# A nanobody against the helical face of a hemerythrin family protein

A polar helical surface poses a chemical problem: its side chains are already well solvated, so a binder must replace the water it displaces with suitable partners. This site, on a hemerythrin family protein from Ignavibacteriota, mixed carboxylates, lysines and histidines with a few hydrophobic groups.

Target sequence: MTLMSFGKEQKIGIKEIDDQHKAIVDSVNHLYEIKDHEKKEILDSFNVLLSQLKNHFISEEIFMKEHKVLQFISHKLEHDRALSKYSDYYRKFKINKTPFDADILVSLKNWMENHLIKKDFQLQSYMTKN

Starting nanobody (VHH) sequence: DVQLVESGGGLVQPGGSLRLSCAASESISGIKLMAWYRQGPGEQRELVAVIFSTGSTGYADSVKGRFTISRDNAKNMVYLLMSNLRPEDTAVYYCNRGRNSPWGQGTQVTVSS

This is the structural model for those sequences.
Amino acid sequence: MTLMSFGKEQKIGIKEIDDQHKAIVDSVNHLYEIKDHEKKEILDSFNVLLSQLKNHFISEEIFMKEHKVLQFISHKLEHDRALSKYSDYYRKFKINKTPFDADILVSLKNWMENHLIKKDFQLQSYMTKN
Amino acid sequence: DVQLVESGGGLVQPGGSLRLSCAASESISGIKLMAWYRQGPGEQRELVAVIFSTGSTGYADSVKGRFTISRDNAKNMVYLLMSNLRPEDTAVYYCNRGRNSPWGQGTQVTVSS
């Protein structure tokens, strides 16, 4: 059983961004599969997931800035808050202040699904240059 | 039960490139995740790159943009193309399908300043 799905409904039509989204889905599902494995394995995989998120958000922000998307600042704030939340969790887990709880992955799944809906509505109108 | 043999390491100058190879004794097409790890002198082994059977990839921050992982299921091979190499990339590199699998001998990469 997989936690997140990725199919045609999750694509916005920008290949680089869609590929990055799929890679994040694969990493989230992998982390869910290894949730009861040793700490080092989970830490390494979570670190890769954070790197994927950072890269994905940068790619979106570049696209939005280049196309002068009106909602750029609010999207960047959402990205910054999400990265802060999951980076902070990673840090606490790394230093043994919290055990790994797979609910963090459910939180990320829900955040991404809601963010995708907003992104789909807003970015598609800009892909055609007005 | 899958045996993995790493190769392609060597001595290279900073800024140089190398391609590491990982040969599998059995089909890897059914293996969901293949990965490259590295271990520098006196350090713990760290995850460098992953590739999923879907083709999706992930990288550690320290190598992103410089390293590329790929897999060839028909040849039972996994590759790590390393470019713009730095002295801190000096390590023994290992491929593996996950922590529960035995580690191979690895292949030494040395980036000489």
């Amino acid at each position: 059983m997989t936690l997140m799905s990725f199919g045609k409904e999750q694509k916005i039509g920008i290949k680089e961004i869609d590929d990055q989204h799929k890679a994040i889905v694969d990493s989230v599902n992998h982390l869910y599969e290894i949730k009861d494995h040793e700490k080092k394995e989970i830490l390494d995989s979570f670190n890769v997931l954070l790197s994927q998120l950072k890269n994905h958000f940068i790619s979106e922000e570049i696209f939005m800035k280049e196309h002068k998307v009106l909602q750029f600042i609010s999207h960047k704030l959402e990205h910054d808050r999400a990265l802060s939340k999951y980076s902070d969790y990673y840090r606490k887990f790394k230093i043994n202040k919290t055990p790994f709880d797979a609910d963090i992955l459910v939180s990320l799944k829900n955040w991404m699904e809601n963010h995708l809906i907003k992104k789909d509505f807003q970015l598609q109108s800009y892909m055609t240059k007005n | 039960d899958v045996q993995l043999v790493e190769s392609g390491g060597g001595l290279v100058q900073p800024g140089g490139s190398l391609r590491l190879s990982c040969a599998a004794s059995e089909s890897i097409s059914g293996i969901k995740l293949m990965a490259w790890y590295r271990q520098g002198p006196g350090e713990q082994r760290e995850l460098v790159a992953v590739i999923f059977s879907t083709g999706s990839t992930g990288y550690a921050d320290s190598v992103k943009g410089r390293f590329t992982i790929s897999r060839d299921n028909a040849k039972n091979m996994v590759y790590l193309l390393m470019s713009n190499l730095r002295p801190e990339d000096t390590a023994v590199y290992y491929c593996n399908r996950g922590r529960n699998s035995p580690w191979g001998q690895g292949t030494q990469v040395t980036v000489s300043s």

Numbering runs sequentially along each chain, without an antibody scheme. All structures and binding outcomes were predicted, with no affinity measurements behind them. Each variant was built on, and compared with, the best design so far, called the incumbent.

## The CDR loops over the target's Asp26, His30 and Glu41

Predicted affinity following F52K+G58T turned out far lower. In CDR2, the binder's Phe52 had packed against the target's Asp26 and His30, while Gly58 only grazed the target's Val48 and Gln52. The variant had no reliable pose, so its contacts were unknown; losing the ring or crowding the glycine's position could each have hurt.

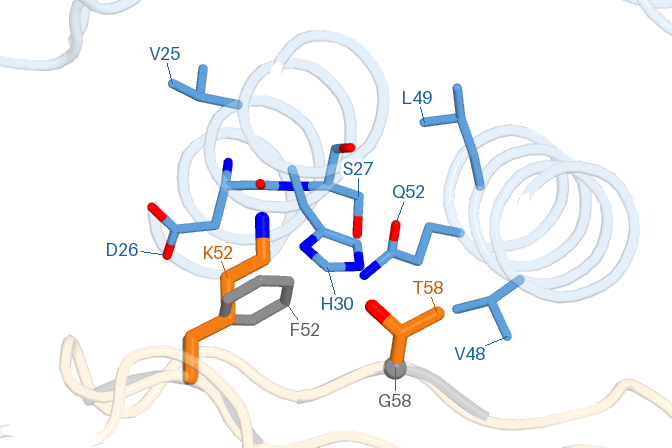
F52K+G58T on the incumbent's pose near the target's Asp26, His30, Val48 and Gln52, with old side chains gray, new ones orange and target residues blue. In every panel, a dashed line is a polar contact in that particular model; a bond that most other predictions lack is treated as absent in the text.

With L33I+R99Y, the binder was expected to bind far less tightly. Its CDR1 Leu33 had rested on the target's His30, and its CDR3 Arg99 on the target's Glu41. No dependable complex emerged, perhaps because earlier branching altered the fit or because a positive charge beside the glutamate was lost.

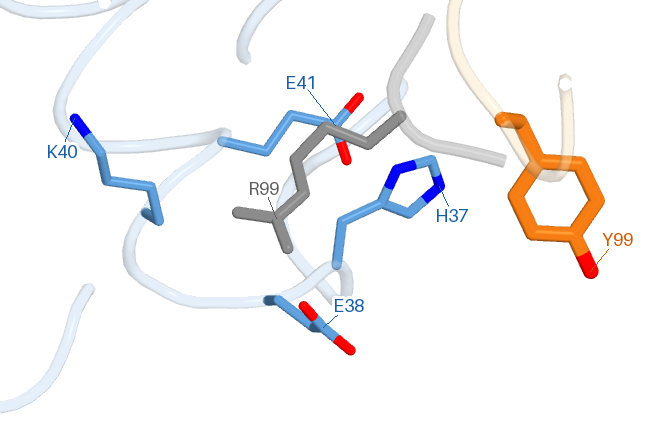
R99Y on the incumbent's pose, near the target's His37, Lys40 and Glu41.

K32N+F52H greatly weakened predicted binding. The binder's CDR1 Lys32 had formed a salt bridge with the target's Glu33, which a short, neutral asparagine could not reproduce. Histidine kept a ring at binder position 52, though a smaller, more polar one. The binding mode became uncertain.

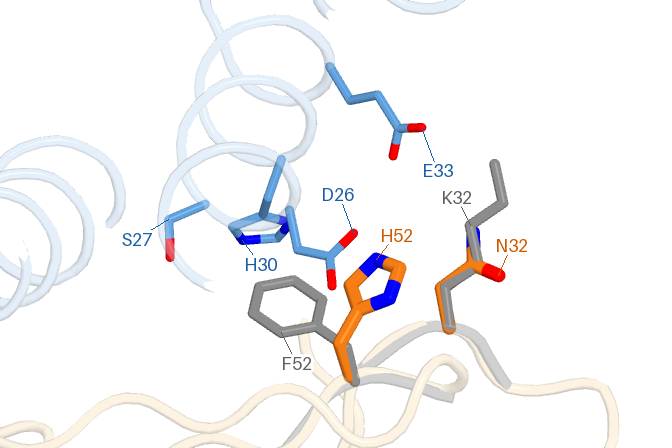
K32N+F52H on the incumbent's pose, with the target's Asp26, His30 and Glu33.

The T54K+G58R variant bound far more weakly than the incumbent in the model. The binder's CDR2 Thr54 had both packed against and hydrogen-bonded to the target's Asp26. Two added positive charges might seem suited to that acid, but the long side chains may not have fitted, and no convincing pose was found.

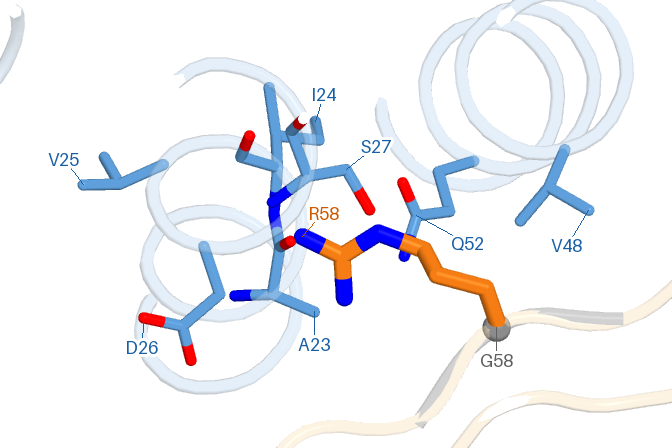
G58R on the incumbent's pose, near the target's Asp26, Val48 and Gln52.

The binder with F52V+R99H was predicted to hold the target far less avidly. Valine offered less surface to the target's Asp26 and His30, and histidine, mostly neutral, offered less charge to the target's Glu41. With the placement unresolved, either loss could have been responsible.

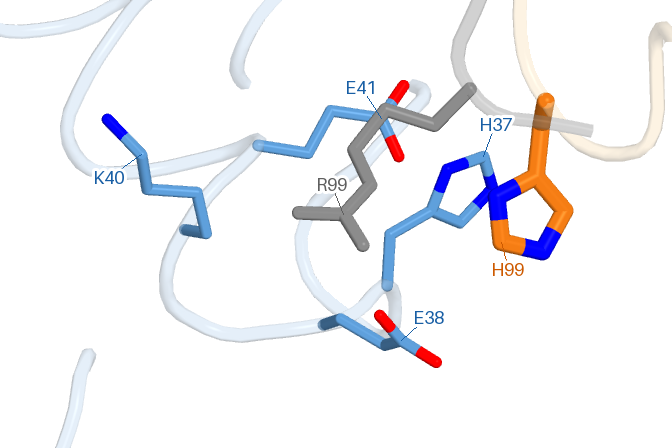
R99H on the incumbent's pose, near the target's Lys40 and Glu41.

Applied to the incumbent, F52Y+T54N strongly disfavored computed binding. Tyrosine preserved the binder's ring, while asparagine replaced the threonine that bonded to the target's Asp26. An amide can also donate hydrogen bonds, but with different reach and geometry, and this variant gave no trustworthy pose.

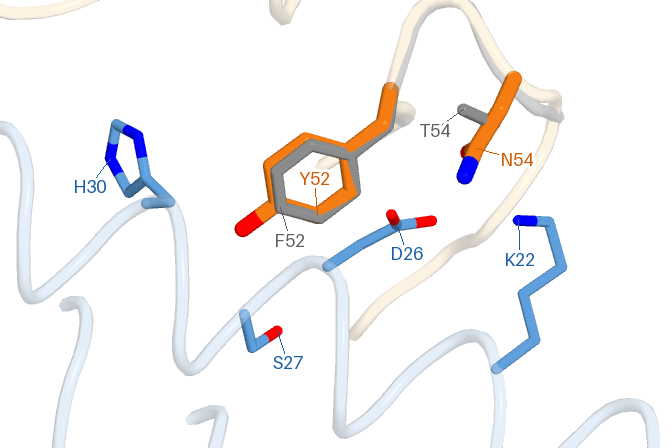
F52Y+T54N on the incumbent's pose, with the target's Lys22, Asp26, Ser27 and His30.

Modelled affinity following F52Y+N100R came out far higher, and this variant became the incumbent. The binder's Tyr52 kept the packing on the target's Asp26 and His30 and added a hydrogen bond to its Ser27. In CDR3, Asn100 had scarcely reached the target's His37, whereas the longer Arg100 packed against it and hydrogen-bonded to it. The binder's Lys64 also gained contact with the target's Asn55. Neither mutation was tested alone, but tyrosine was evidently acceptable here, casting suspicion on T54N in the preceding variant.

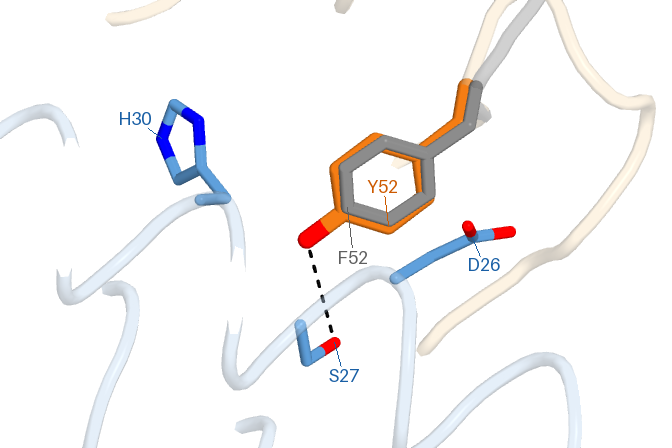
F52Y beside the target's Asp26, Ser27 and His30.

## The CDR2 strand and the flanking CDR1 and CDR3 contacts

With S56L+G58F, binding was expected to be far less tight. The binder's Ser56 had nestled against the target's Ala23 and Asp26, hydrogen-bonding to the latter. Leucine removed that hydroxyl, and phenylalanine put a ring where glycine had no side chain. Lost bonding or crowding could explain why no credible pose remained.

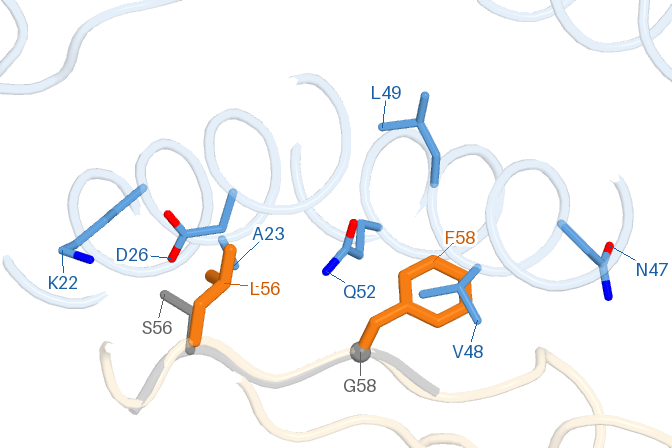
S56L+G58F on the incumbent's pose, near the target's Ala23, Asp26, Val48 and Gln52.

Y52T+Y59Q sharply weakened modelled binding and left the pose in doubt. Threonine kept a hydroxyl at binder position 52 but probably lacked the reach to cover the target's His30 and Ser27. The binder's Tyr59 had a backbone hydrogen bond with the target's Ser51, which did not itself explain any need for tyrosine.

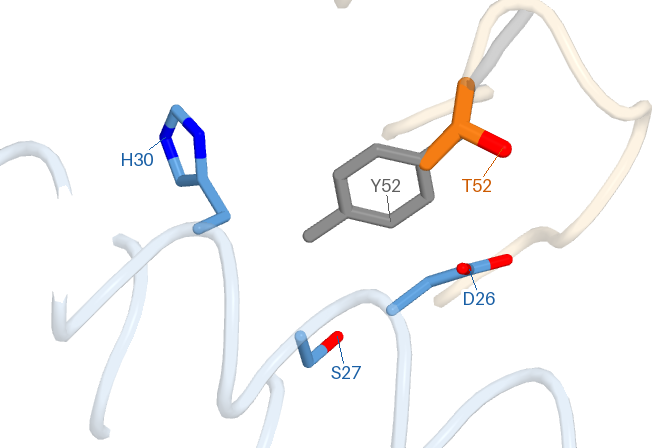
Y52T on the incumbent's pose, with the target's Asp26, Ser27 and His30.

The V50Y+R100Q variant was computed to bind far more weakly than the incumbent, with no settled pose. The binder's CDR2 Val50 had only brushed the target's Val48, but that need not have meant room for tyrosine. Glutamine also shortened and neutralized the binder side chain that had engaged the target's His37.

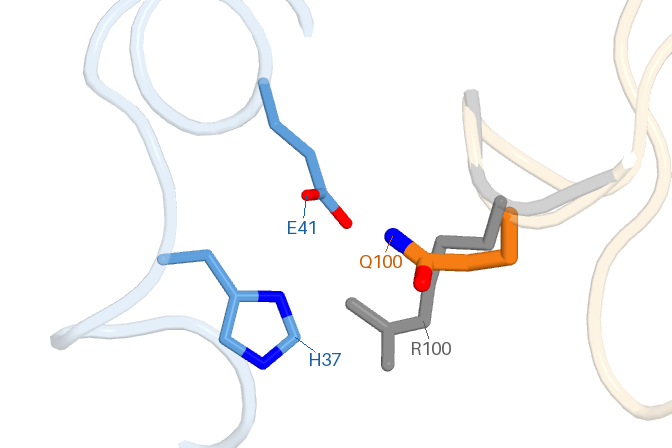
R100Q on the incumbent's pose, near the target's His37 and Glu41.

The binder with Y52A+R100L was expected to grip the target far less avidly. Alanine removed the ring over the target's Asp26 and His30, and leucine had no side-chain group to hydrogen-bond with the target's His37. The complex could not be placed reliably, consistent with weakening both patches.

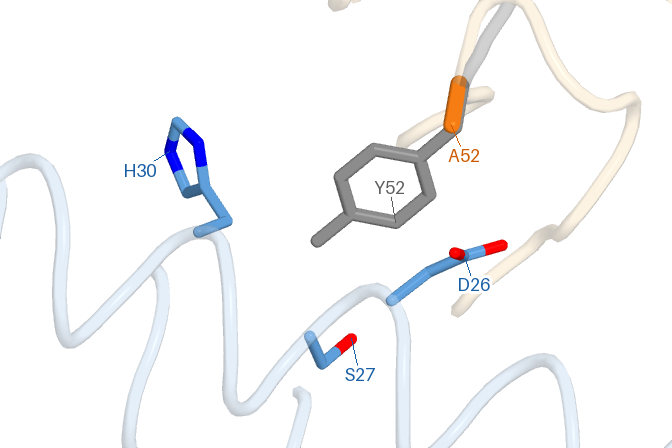
Y52A on the incumbent's pose, with the target's Asp26, Ser27 and His30.

Applied to the incumbent, K32R+Y59F heavily disfavored predicted binding. Arginine kept the charge facing the target's Glu33, and phenylalanine could in principle have kept the backbone bond with the target's Ser51. The earlier contacts did not explain why such conservative mutations left no well-defined pose.

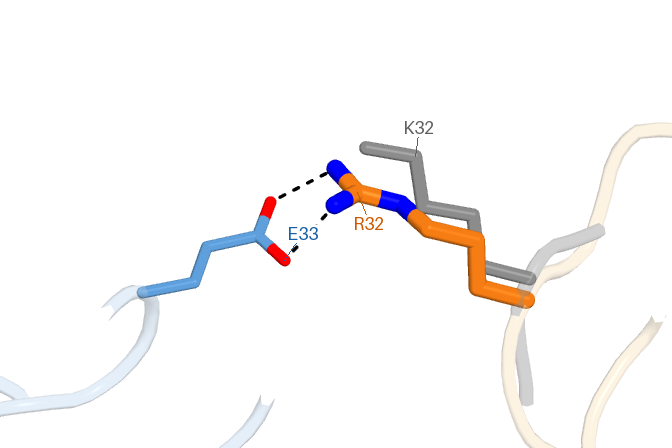
K32R beside the target's Glu33.

Computed affinity following S56T+G98K proved far lower, and the pose was uncertain. Threonine kept the hydroxyl facing the target's Asp26 but added a methyl group. The binder's CDR3 Gly98 had lain at the edge of the target's Glu41, where lysine offered complementary charge. Extra bulk at either position may have outweighed that attraction.

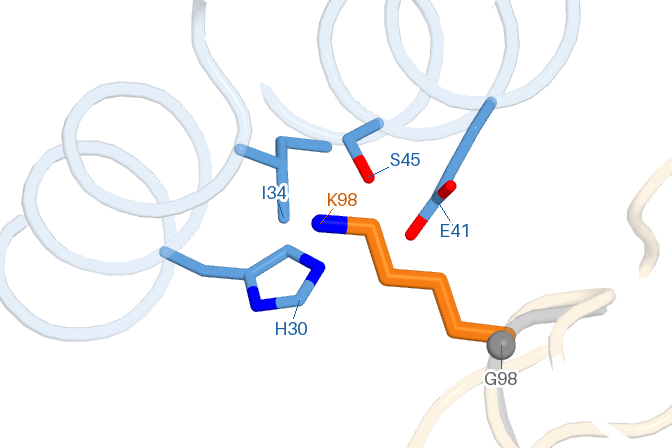
G98K on the incumbent's pose, near the target's His30, Ile34, Glu41 and Ser45.

## CDR2, the framework and the interface rim

With Y52W+T57F, the binder was expected to bind more tightly, and both mutations were carried forward. The binder's Trp52 packed on the target's Asp26 and Ser27, giving up the His30 contact and the Ser27 hydrogen bond. The binder's Phe57 kept threonine's backbone bond with the target's Gln52.

The interface also shifted elsewhere. The binder's framework Leu47 and Asp61 gained backbone hydrogen bonds with the target's Asp44 and Asn47, respectively, and its Thr54 traded packing on the target's Asp26 for Lys22. The binder's Lys64 left the target's Asn55, while its Arg99 no longer sat close to the target's like-charged Lys40. The gain may have come from this reseating, and could not be assigned to either mutation.

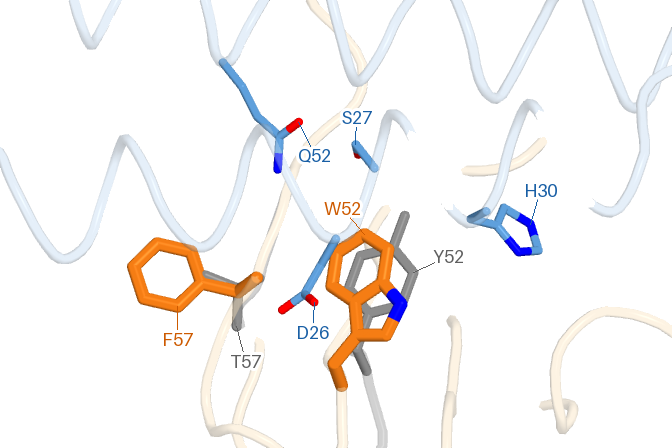
Y52W+T57F with the target's Asp26, Ser27, His30 and Gln52.

K32N+S56M severely weakened predicted binding. It removed both the binder's salt bridge with the target's Glu33 and a hydroxyl bonded to the target's Asp26. No firm pose emerged, plausibly because both carboxylates lost partners.

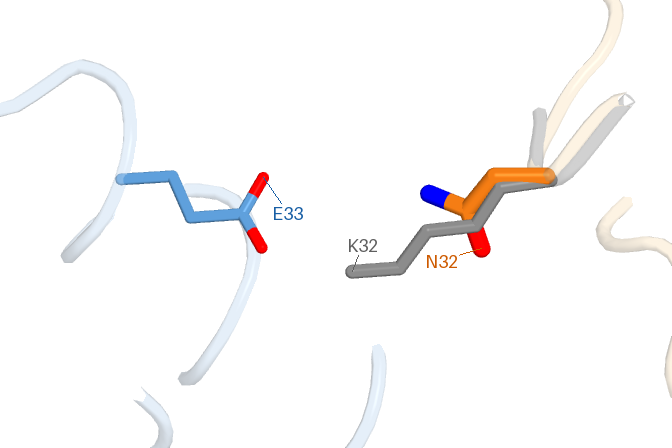
K32N on the incumbent's pose, beside the target's Glu33.

The F57T+R100G variant bound far more weakly than the incumbent in the prediction, without a dependable pose. The binder's Arg100 had by then formed a salt bridge with the target's Glu41, which glycine could not make. Threonine had supported the backbone bond at binder position 57 earlier, making the lost arginine the likelier cause, though this was not isolated.

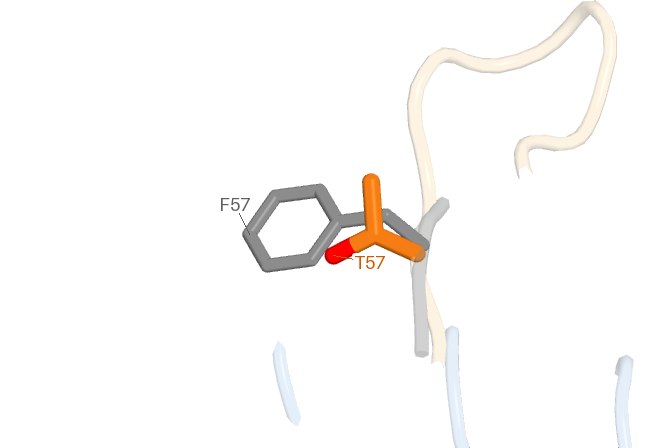
F57T on the incumbent's pose, with no target residue close enough to be drawn.

The binder with L33M+G98Y was predicted to bind far less avidly, and it adopted a different pose. Its Met33 packed on the target's Ile117, whereas Leu33 had lain against His30. The binder's Tyr98 also packed on Ile117 and hydrogen-bonded to that residue's backbone and to the target's Asp120. These new contacts apparently did not compensate for disturbing the original arrangement.

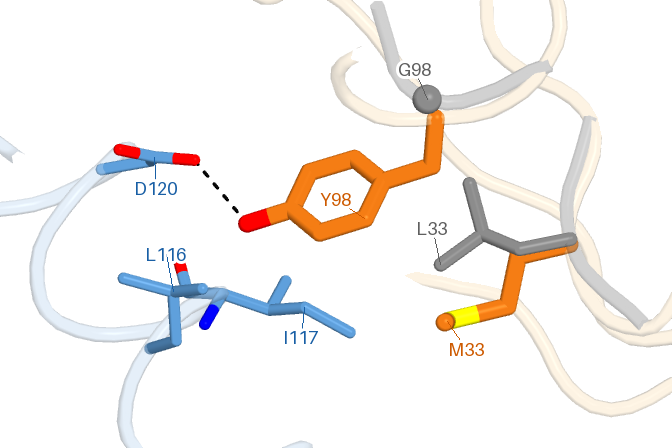
L33M+G98Y, with the earlier binder laid onto the variant's pose near the target's Leu116, Ile117 and Asp120.

## The interface as a whole

The best design carried F52W+T57F+N100R. It had a confidently modelled interface and was predicted to bind far better than the starting nanobody.

Final sequence: DVQLVESGGGLVQPGGSLRLSCAASESISGIKLMAWYRQGPGEQRELVAVIWSTGSFGYADSVKGRFTISRDNAKNMVYLLMSNLRPEDTAVYYCNRGRRSPWGQGTQVTVSS

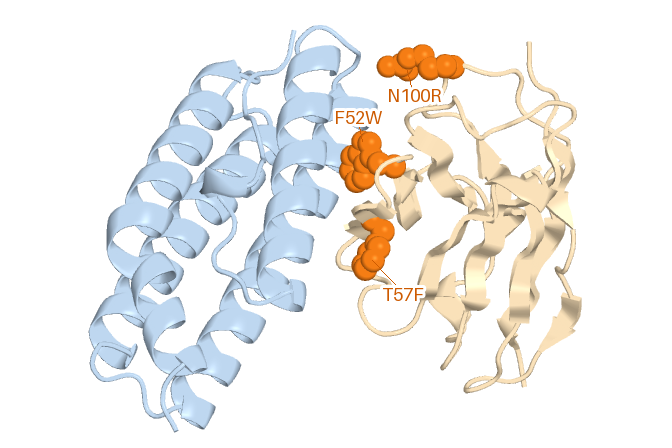
The final complex, with the target pale blue, the binder pale orange and side chains that differ from the start as orange spheres.

The predictions favored a large aromatic side chain at binder position 52, lying over the target's Asp26, with the small hydroxyl-bearing Thr54 and Ser56 bonded to the same carboxylate. They favored Lys32 opposite the target's Glu33, Leu33 on its His30, and Arg99 and Arg100 beside its Glu41. Backbone hydrogen bonds involving binder positions 47, 57, 59 and 61 ran along the target's Asp44 to Gln52 stretch, supported by the binder's Leu47 packing on the target's Val48 and its Asp61 pairing with the target's Lys54.

They disfavored variants that shrank the ring at binder position 52, removed charges or hydroxyls facing the target's acids, or enlarged the binder's Val50, Gly58 or Gly98. Because mutations always came in pairs, these preferences were inferences from combinations rather than isolated effects.